# Replacing interface residues in a nanobody against a Streptomyces recombinase

The starting design was a 122-residue nanobody that sat against a mostly helical face of a recombinase family protein from Streptomyces. Binding effects, like the structures behind them, were all computed and never measured.

Target sequence: MTEQVHGYMRAYPGTPDDEIEADQERMRAWAVGRGWELVEVHEETAEGSLAALDELVEALGRTGARSVLVPSFQHLGTNLVLQAHLVDHLLWTRGAEVHSVGAPR

Starting nanobody: QVQLVESGGGSAQPGGSLRLSCAVSGSTGRIYTAGWFRQAPGKQRELVARIIRADGITNYADSVKGRFTISRDNGWNTVYLQSNSLKPEDSAVYYCNVLEINVERDAIFNYWGQGTQVTVSS

Here is the predicted structure of the unmutated complex.
Amino acid sequence: MTEQVHGYMRAYPGTPDDEIEADQERMRAWAVGRGWELVEVHEETAEGSLAALDELVEALGRTGARSVLVPSFQHLGTNLVLQAHLVDHLLWTRGAEVHSVGAPR
Amino acid sequence: QVQLVESGGGSAQPGGSLRLSCAVSGSTGRIYTAGWFRQAPGKQRELVARIIRADGITNYADSVKGRFTISRDNGWNTVYLQSNSLKPEDSAVYYCNVLEINVERDAIFNYWGQGTQVTVSS
């Protein structure tokens, strides 16, 4: 069976459509390159909302997926400590490694 | 770049002990967490133990609680896993993991070691 993975990204109002589409495609191509199936991309559409992150956490519990793709770690938060906290939390609580599919940042 | 090198693996008898070490070199940031994972043939990689730098909180898989202890030196140059009362089901490749916050590079980095084999005879 193909390993299933989830995506997570910000798609706030005002973000150019081509940037959103590029991020989505980057995550899809990254998954395809590893023989993985990107089953769902959870998108935050409002600044300050955690609704899509909550959906991701619930979905990981349901699917047992062990990987989450993000365009970059900045999609998880505005500061490095928050990013590190969330990456660690997902790994520890859901067994899900977060992969930044963009530049090595 | 950070490099993680595991050592201390090898063969043990049931009830024996091994101390795994993870040498951390090349860090220019601050370690946020360190941990140990393991993977047996045909199984998923699983968390064994982790330690959070900020508050020293440790977490363990249920299968190793009371038998394994994660620790580190004061400088976080080495992370340890003291593995006591070993069982055949503990046989696996053990991996060190470090999550680094690097303010100068404005990024976080997630590093994995190459792994060290632990084999507990049946």
């Amino acid at each position: 069976m193909t390993e299933q993975v989830h995506g997570y990204m910000r798609a706030y109002p005002g973000t150019p459509d081509d940037e959103i589409e590029a991020d989505q495609e980057r995550m899809r191509a990254w998954a395809v390159g590893r023989g993985w199936e990107l089953v769902e991309v959870h998108e935050e559409t409002a600044e300050g909302s955690l609704a899509a992150l909550d959906e991701l956490v619930e979905a990981l519990g349901r699917t047992g997926a062990r990987s989450v793709l993000v365009p970059s770690f900045q999609h998880l938060g505005t500061n490095l400590v928050l990013q590190a906290h969330l990456v660690d939390h997902l790994l520890w609580t859901r067994g899900a490694e977060v992969h930044s599919v963009g530049a090595p940042r | 770049q950070v490099q993680l090198v595991e050592s201390g693996g090898g063969s043990a008898q049931p009830g024996g002990s091994l101390r795994l070490s993870c040498a951390v070199s090349g860090s220019t940031g601050r370690i946020y967490t360190a941990g140990w994972f393991r993977q047996a043939p045909g199984k998923q990689r699983e968390l064994v133990a982790r330690i959070i730098r900020a508050d020293g909180i440790t977490n363990y898989a249920d299968s190793v609680k009371g038998r394994f202890t994660i620790s580190r030196d004061n400088g976080w140059n080495t992370v340890y896993l003291q593995s006591n009362s070993l069982k055949p089901e503990d046989s696996a490749v053990y991996y060190c993991n470090v999550l680094e916050i690097n303010v100068e590079r404005d990024a976080i980095f997630n590093y994995w070691g190459q792994g060290t084999q632990v084999t507990v005879s049946s």

Positions are counted sequentially along each chain, without an antibody numbering scheme.

The nanobody's CDR3 laid L99, I101 and I108 across a largely hydrophobic patch that included the target's F73, L80, V81, A84 and V87. In CDR1, Y32 rested on the target's A84 and H85. The target's D88 accepted a hydrogen bond from T33 of CDR1 and formed a salt bridge with R50 of CDR2. The framework took part too: F37 and L47 covered the target's L91 and W92, while R45 and W112 bonded to its E97.

Each trial made replacements in the parent sequence, meaning the best nanobody up to that point.

## Trial 1: N to L at position 59, A to W at position 107, N to R at position 110

Together, these replacements were predicted to be neutral. In CDR2, L59 lay against the target's W92 as the asparagine had. In CDR3, A107 had rested on the target's R105, whereas the tryptophan only grazed L80. N110 had just brushed the target's E97, but the longer, positive arginine reached L91 and E97 and formed a salt bridge with D88.

Nearby, the nanobody's I101 lost its hold on the target's L80 and V81, so gains and losses may have cancelled. The parent sequence stayed.

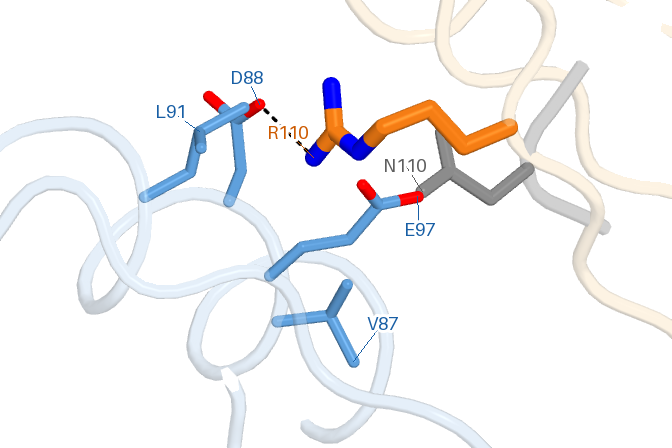
N to R at position 110, with the old side chain in gray, the new one in orange and the target's V87, D88, L91 and E97 in blue. The close-ups each come from a single predicted structure, whose polar contacts are dashed; some don't hold up in repeat predictions, and the text doesn't count them.

## Trial 2: I to V at position 108, F to Y at position 109, N to D at position 110

Predicted affinity was lower, and these CDR3 replacements were dropped. The shorter V108 kept the target's F73, L80 and A84 but no longer reached Q83 or V87. Y109 sat on the target's P104, like the phenylalanine before it. D110 put a negative charge beside the target's negative E97, a plausible source of repulsion, although the nanobody's T33 also lost its hydrogen bond to D88.

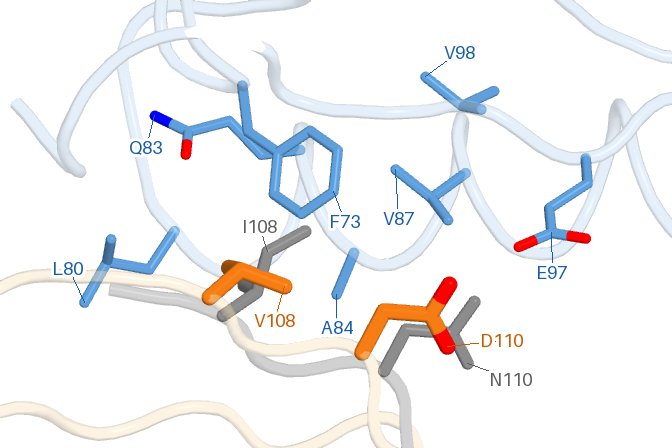
I to V at position 108 and N to D at position 110, with target residues including F73, L80, V87 and E97.

## Trial 3: Y to W at position 32, R to Y at position 105

The modelled interaction got weaker, so the parent sequence stood. In CDR1, the bulkier W32 met the target's V81 and A84 instead of A84 and H85. CDR3 position 105 only skimmed the target's own R105, before and after. Losing the H85 contact may have mattered, but the two replacements were not tested separately.

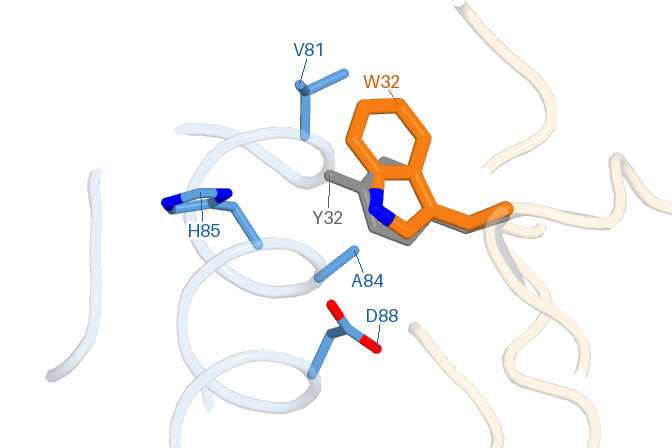
Y to W at position 32, beside the target's V81, A84, H85 and D88.

## Trial 4: R to M at position 50, L to F at position 99

This pair was predicted to be strongly deleterious and was discarded. The complex could not be modelled reliably, leaving only the old contacts to reason from. Methionine cannot reproduce the salt bridge from R50 to the target's D88, and a rigid phenyl ring may not fit where L99 had nestled against A84, V87 and D88.

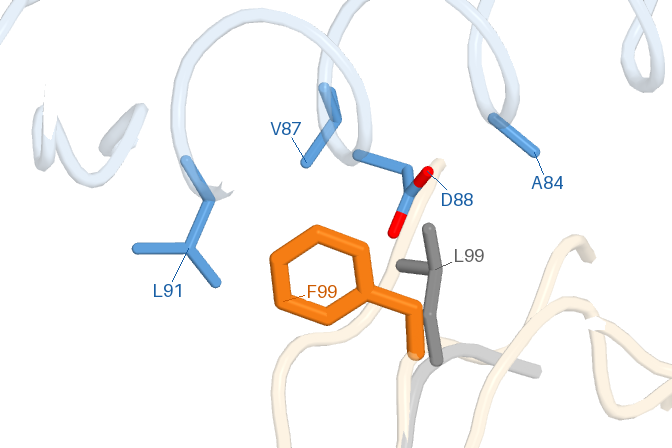
L to F at position 99, laid onto the parent sequence's pose, with the target's A84, V87, D88 and L91.

## Trial 5: T to S at position 33, I to L at position 52

The predicted effect was positive, and this variant became the parent sequence. S33 in CDR1 kept the hydrogen bond to the target's D88 while giving up threonine's packing against it. CDR2 position 52 had no lasting target contact in either form. A smaller hydroxyl side chain may sit more comfortably beside the carboxylate, but the contacts do not show which replacement helped.

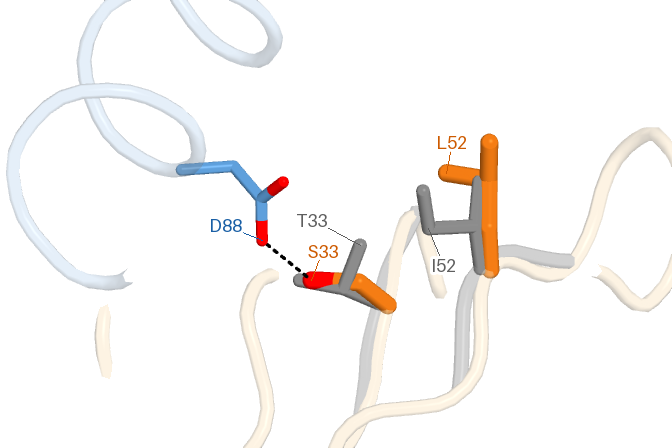
T to S at position 33 and I to L at position 52, with the target's D88.

## Trial 6: L to I at position 99, E to A at position 104

Predicted affinity was higher, and both CDR3 replacements were carried forward. I99 touched the same target residues as the leucine had, A84, V87 and D88, while position 104 made no consistent contact before or after. The contacts leave the gain unexplained. Isoleucine's branching closer to the backbone might suit the site, or removing a charge might suit the loop.

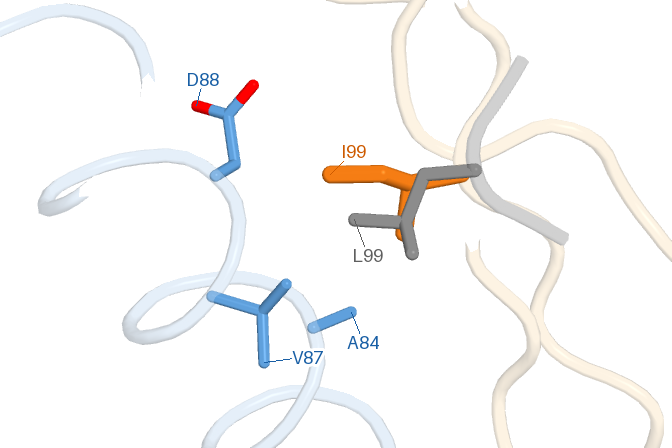
L to I at position 99, against the target's A84, V87 and D88.

## Trial 7: V to T at position 103, N to D at position 110

These CDR3 replacements were predicted to be harmful and were not kept. T103 grazed the target's L80, much as the valine had. Where neutral N110 had lightly touched the target's V87 and E97, aspartate again brought like charges together. Both variants carrying D110 fared worse, which suggests repulsion from E97, though neither tested it alone.

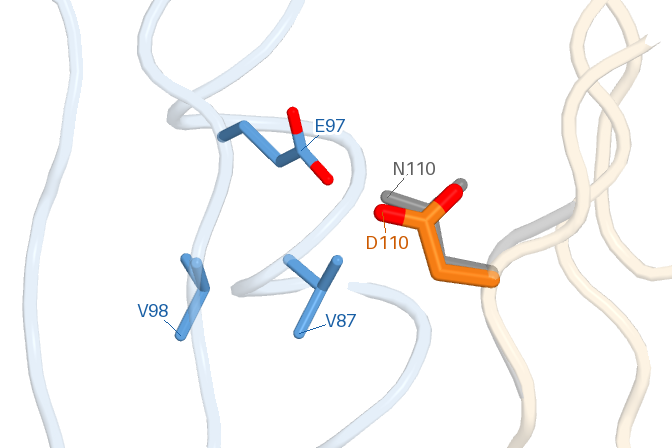
N to D at position 110, near the target's V87, E97 and V98.

## Trial 8: I to V at position 108, N to L at position 110

The modelled interaction was about as strong as before, and the parent sequence remained. V108 gave up the target's V87 but held F73, L80, Q83 and A84. L110 turned a glancing contact into packing against the target's L91 and E97. Leucine offers a hydrophobic partner for L91 without repelling E97, which may have offset the shorter reach at position 108.

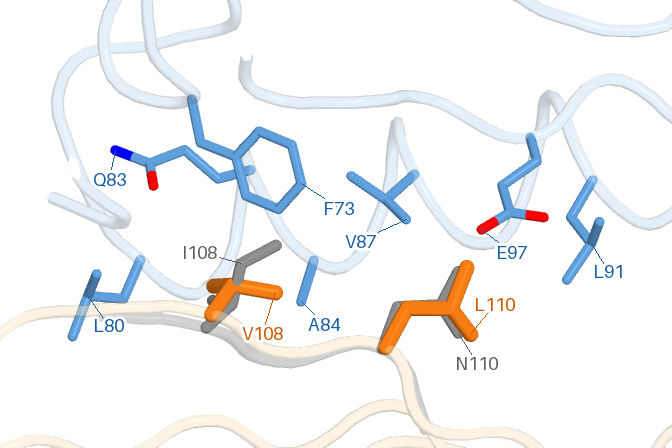
I to V at position 108 and N to L at position 110, with target residues including F73, V87, L91 and E97.

## Trial 9: Y to E at position 32, I to W at position 99, I to P at position 101

Predicted affinity was far lower, with no dependable pose, and the variant was set aside. Y32 had covered the target's A84, H85 and D88, so glutamate would bring one acid near another. Tryptophan may have crowded the site of I99 on the target helix. Proline could have bent CDR3 and disturbed the contacts I101 had made with the target's L80, V81 and A84. Any of these might be responsible.

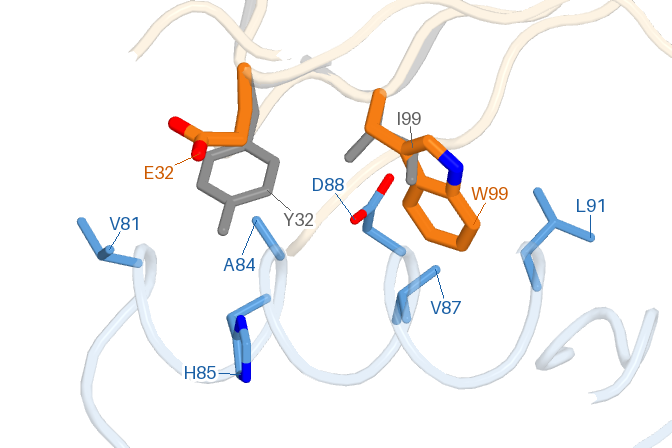
I to W at position 99 and Y to E at position 32, laid onto the parent sequence's pose, with target residues including A84, H85, V87 and D88.

## Trial 10: R to I at position 50, I to K at position 99

The predicted effect was sharply negative, and the parent sequence was retained. No trustworthy pose emerged. Isoleucine in CDR2 removed the arginine that had paired with the target's D88 and leaned on W92. Lysine in CDR3 supplied a positive charge near D88, but evidently did not compensate, perhaps because its site also includes the hydrophobic A84 and V87.

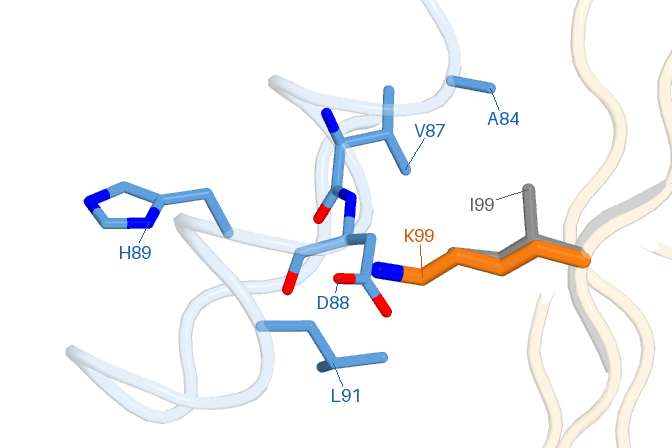
I to K at position 99, laid onto the parent sequence's pose, with target residues including A84, V87 and D88.

## Trial 11: V to I at position 103, I to G at position 108

This CDR3 pair was predicted to be harmless, though it was not adopted. The longer I103 settled onto the target's L80, which valine had only brushed. Glycine reduced the broad contacts of I108 to a light touch on the target's F73. However, the nanobody's F109 moved onto F73, Q83 and A84, apparently covering for the missing side chain.

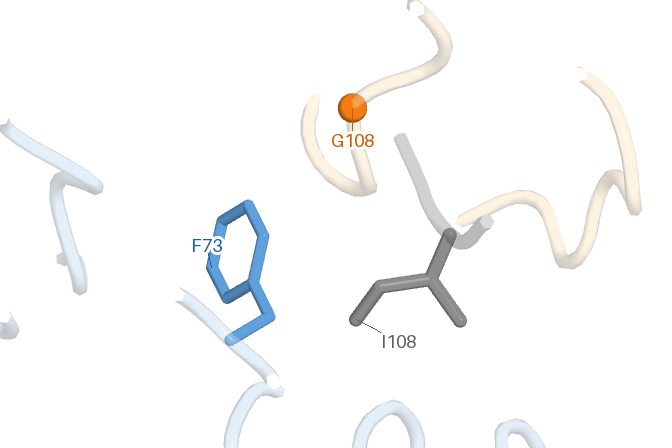
I to G at position 108, with the old nanobody laid onto the new pose and the target's F73 drawn.

## Trial 12: R to I at position 30, V to P at position 103, N to L at position 110

Predicted affinity hardly moved, and neither replacement set nor parent sequence gained an edge, so the latter stayed. CDR1 position 30 had no stable target contact as either residue, and P103 skimmed the target's L80 like the valine. L110 again packed against the target's L91 and E97, but the extra contact brought no net benefit in this combination.

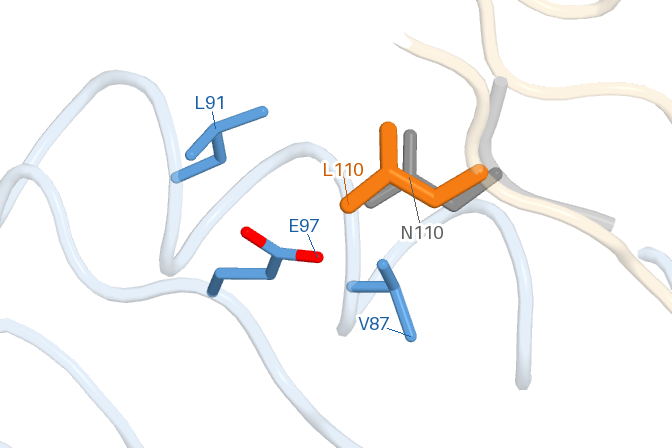
N to L at position 110, with the target's V87, L91 and E97.

## Trial 13: Y to F at position 32, S to I at position 33

The modelled interaction got much weaker, and these CDR1 replacements were rejected. F32 kept the target's A84 and H85 but traded D88 for V81. I33 pressed a hydrocarbon side chain against D88 where serine had donated a hydrogen bond. Covering a carboxylate without a polar partner is usually costly, a likely explanation here, although both positions lost a hydroxyl at once.

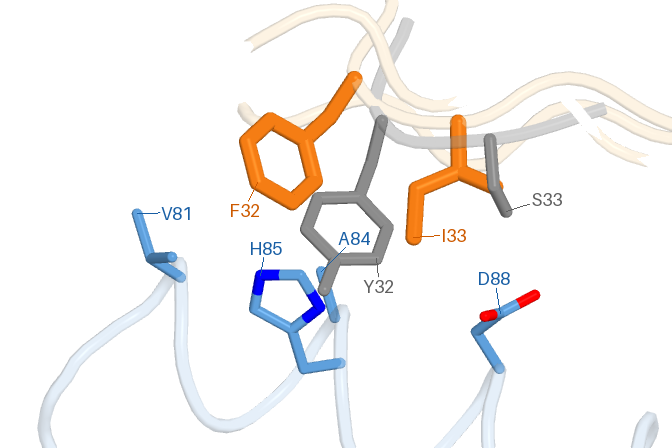
Y to F at position 32 and S to I at position 33, beside the target's V81, A84, H85 and D88.

## Trial 14: R to I at position 30, I to V at position 108, N to L at position 110

The predicted effect was neutral, leaving the parent sequence in place. As in trial 8, V108 let go of the target's V87, and L110 packed on L91 and E97. The only addition, I30, made no sustained target contact and seemed to matter little.

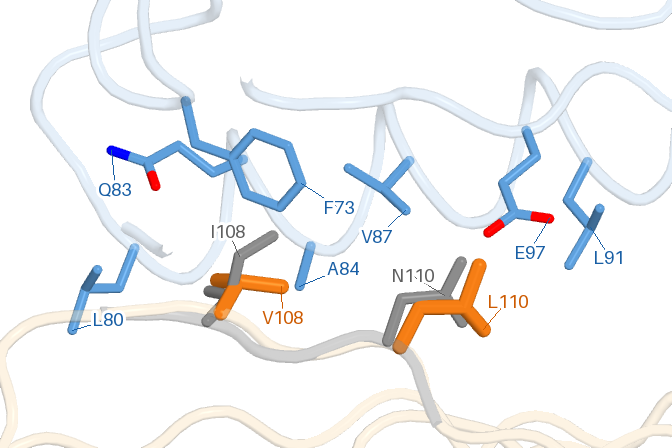
I to V at position 108 and N to L at position 110, with target residues including L80, V87, L91 and E97.

## Trial 15: I to V at position 108, F to V at position 109, N to L at position 110

These CDR3 replacements were predicted to be beneficial, and all three entered the parent sequence. V108 and L110 made the same contacts as in trial 8, and the nanobody's I99 lost the target's A84.

Trial 8 differed only at position 109, so the valine there made the difference in this background. Contacts do not explain why, since neither F109 nor V109 held steadily to the target. An effect on the loop's own shape is possible.

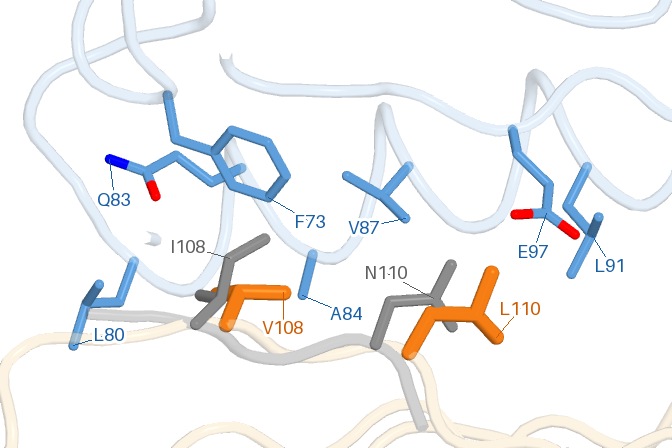
I to V at position 108 and N to L at position 110, with target residues including F73, Q83, L91 and E97.

## Trial 16: I to R at position 99, L to Y at position 110

Predicted affinity was much lower, no reliable pose was found, and the parent sequence was kept. I99 had packed on the target's V87 and D88, and L110 on L91 and E97. Both new CDR3 side chains were larger and more polar. Arginine had been tolerated at position 110, whereas every variant with a charged or aromatic residue at position 99 lost its pose, so position 99 is the likelier cause.

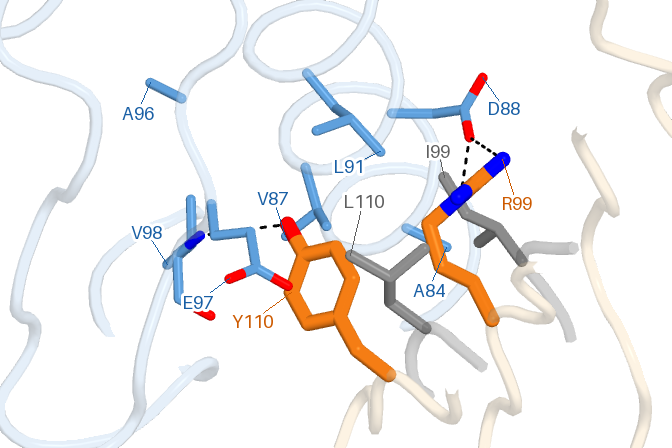
L to Y at position 110 and I to R at position 99, laid onto the parent sequence's pose, with target residues including V87, D88, L91 and E97.

## The final design and what the target favors

The best design came from trial 15. It carried S33, L52, I99, A104, V108, V109 and L110, and its predicted binding was far stronger than the starting nanobody's, with a confidently modelled interface.

Final nanobody: QVQLVESGGGSAQPGGSLRLSCAVSGSTGRIYSAGWFRQAPGKQRELVARILRADGITNYADSVKGRFTISRDNGWNTVYLQSNSLKPEDSAVYYCNVIEINVARDAVVLYWGQGTQVTVSS

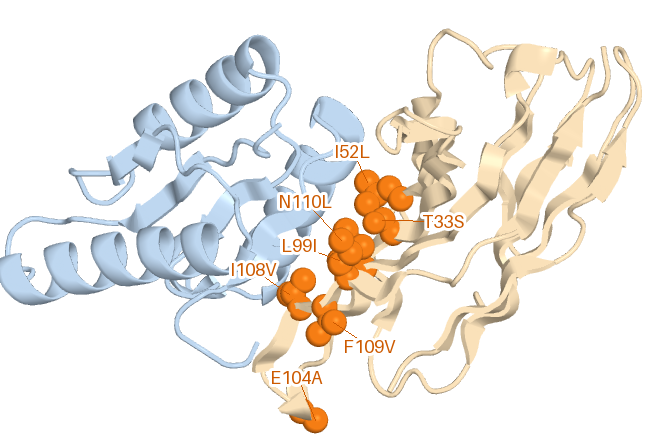
The final complex, with the target in pale blue, the nanobody in pale orange and the side chains that differ from the start as orange spheres.

The predictions favor polar partners for the target's D88: a small hydroxyl at nanobody position 33 and arginine at position 50, with tyrosine alongside at position 32. Over the hydrophobic patch from F73 to V87, they favor branched aliphatic side chains at nanobody positions 99, 101 and 108, though 108 tolerated glycine when a neighbor filled in.

Leucine at position 110 suited the target's L91 and E97, with a predicted gain only when V109 accompanied it. The framework's F37, L47, R45 and W112 held the target's L91, W92 and E97 in both the starting and final designs, but were never varied.

The predictions argue against an acid at position 110, aromatic or charged residues at position 99, and removing the nanobody's polar contacts with D88. Each was tried only alongside other replacements, so these warnings remain inferences.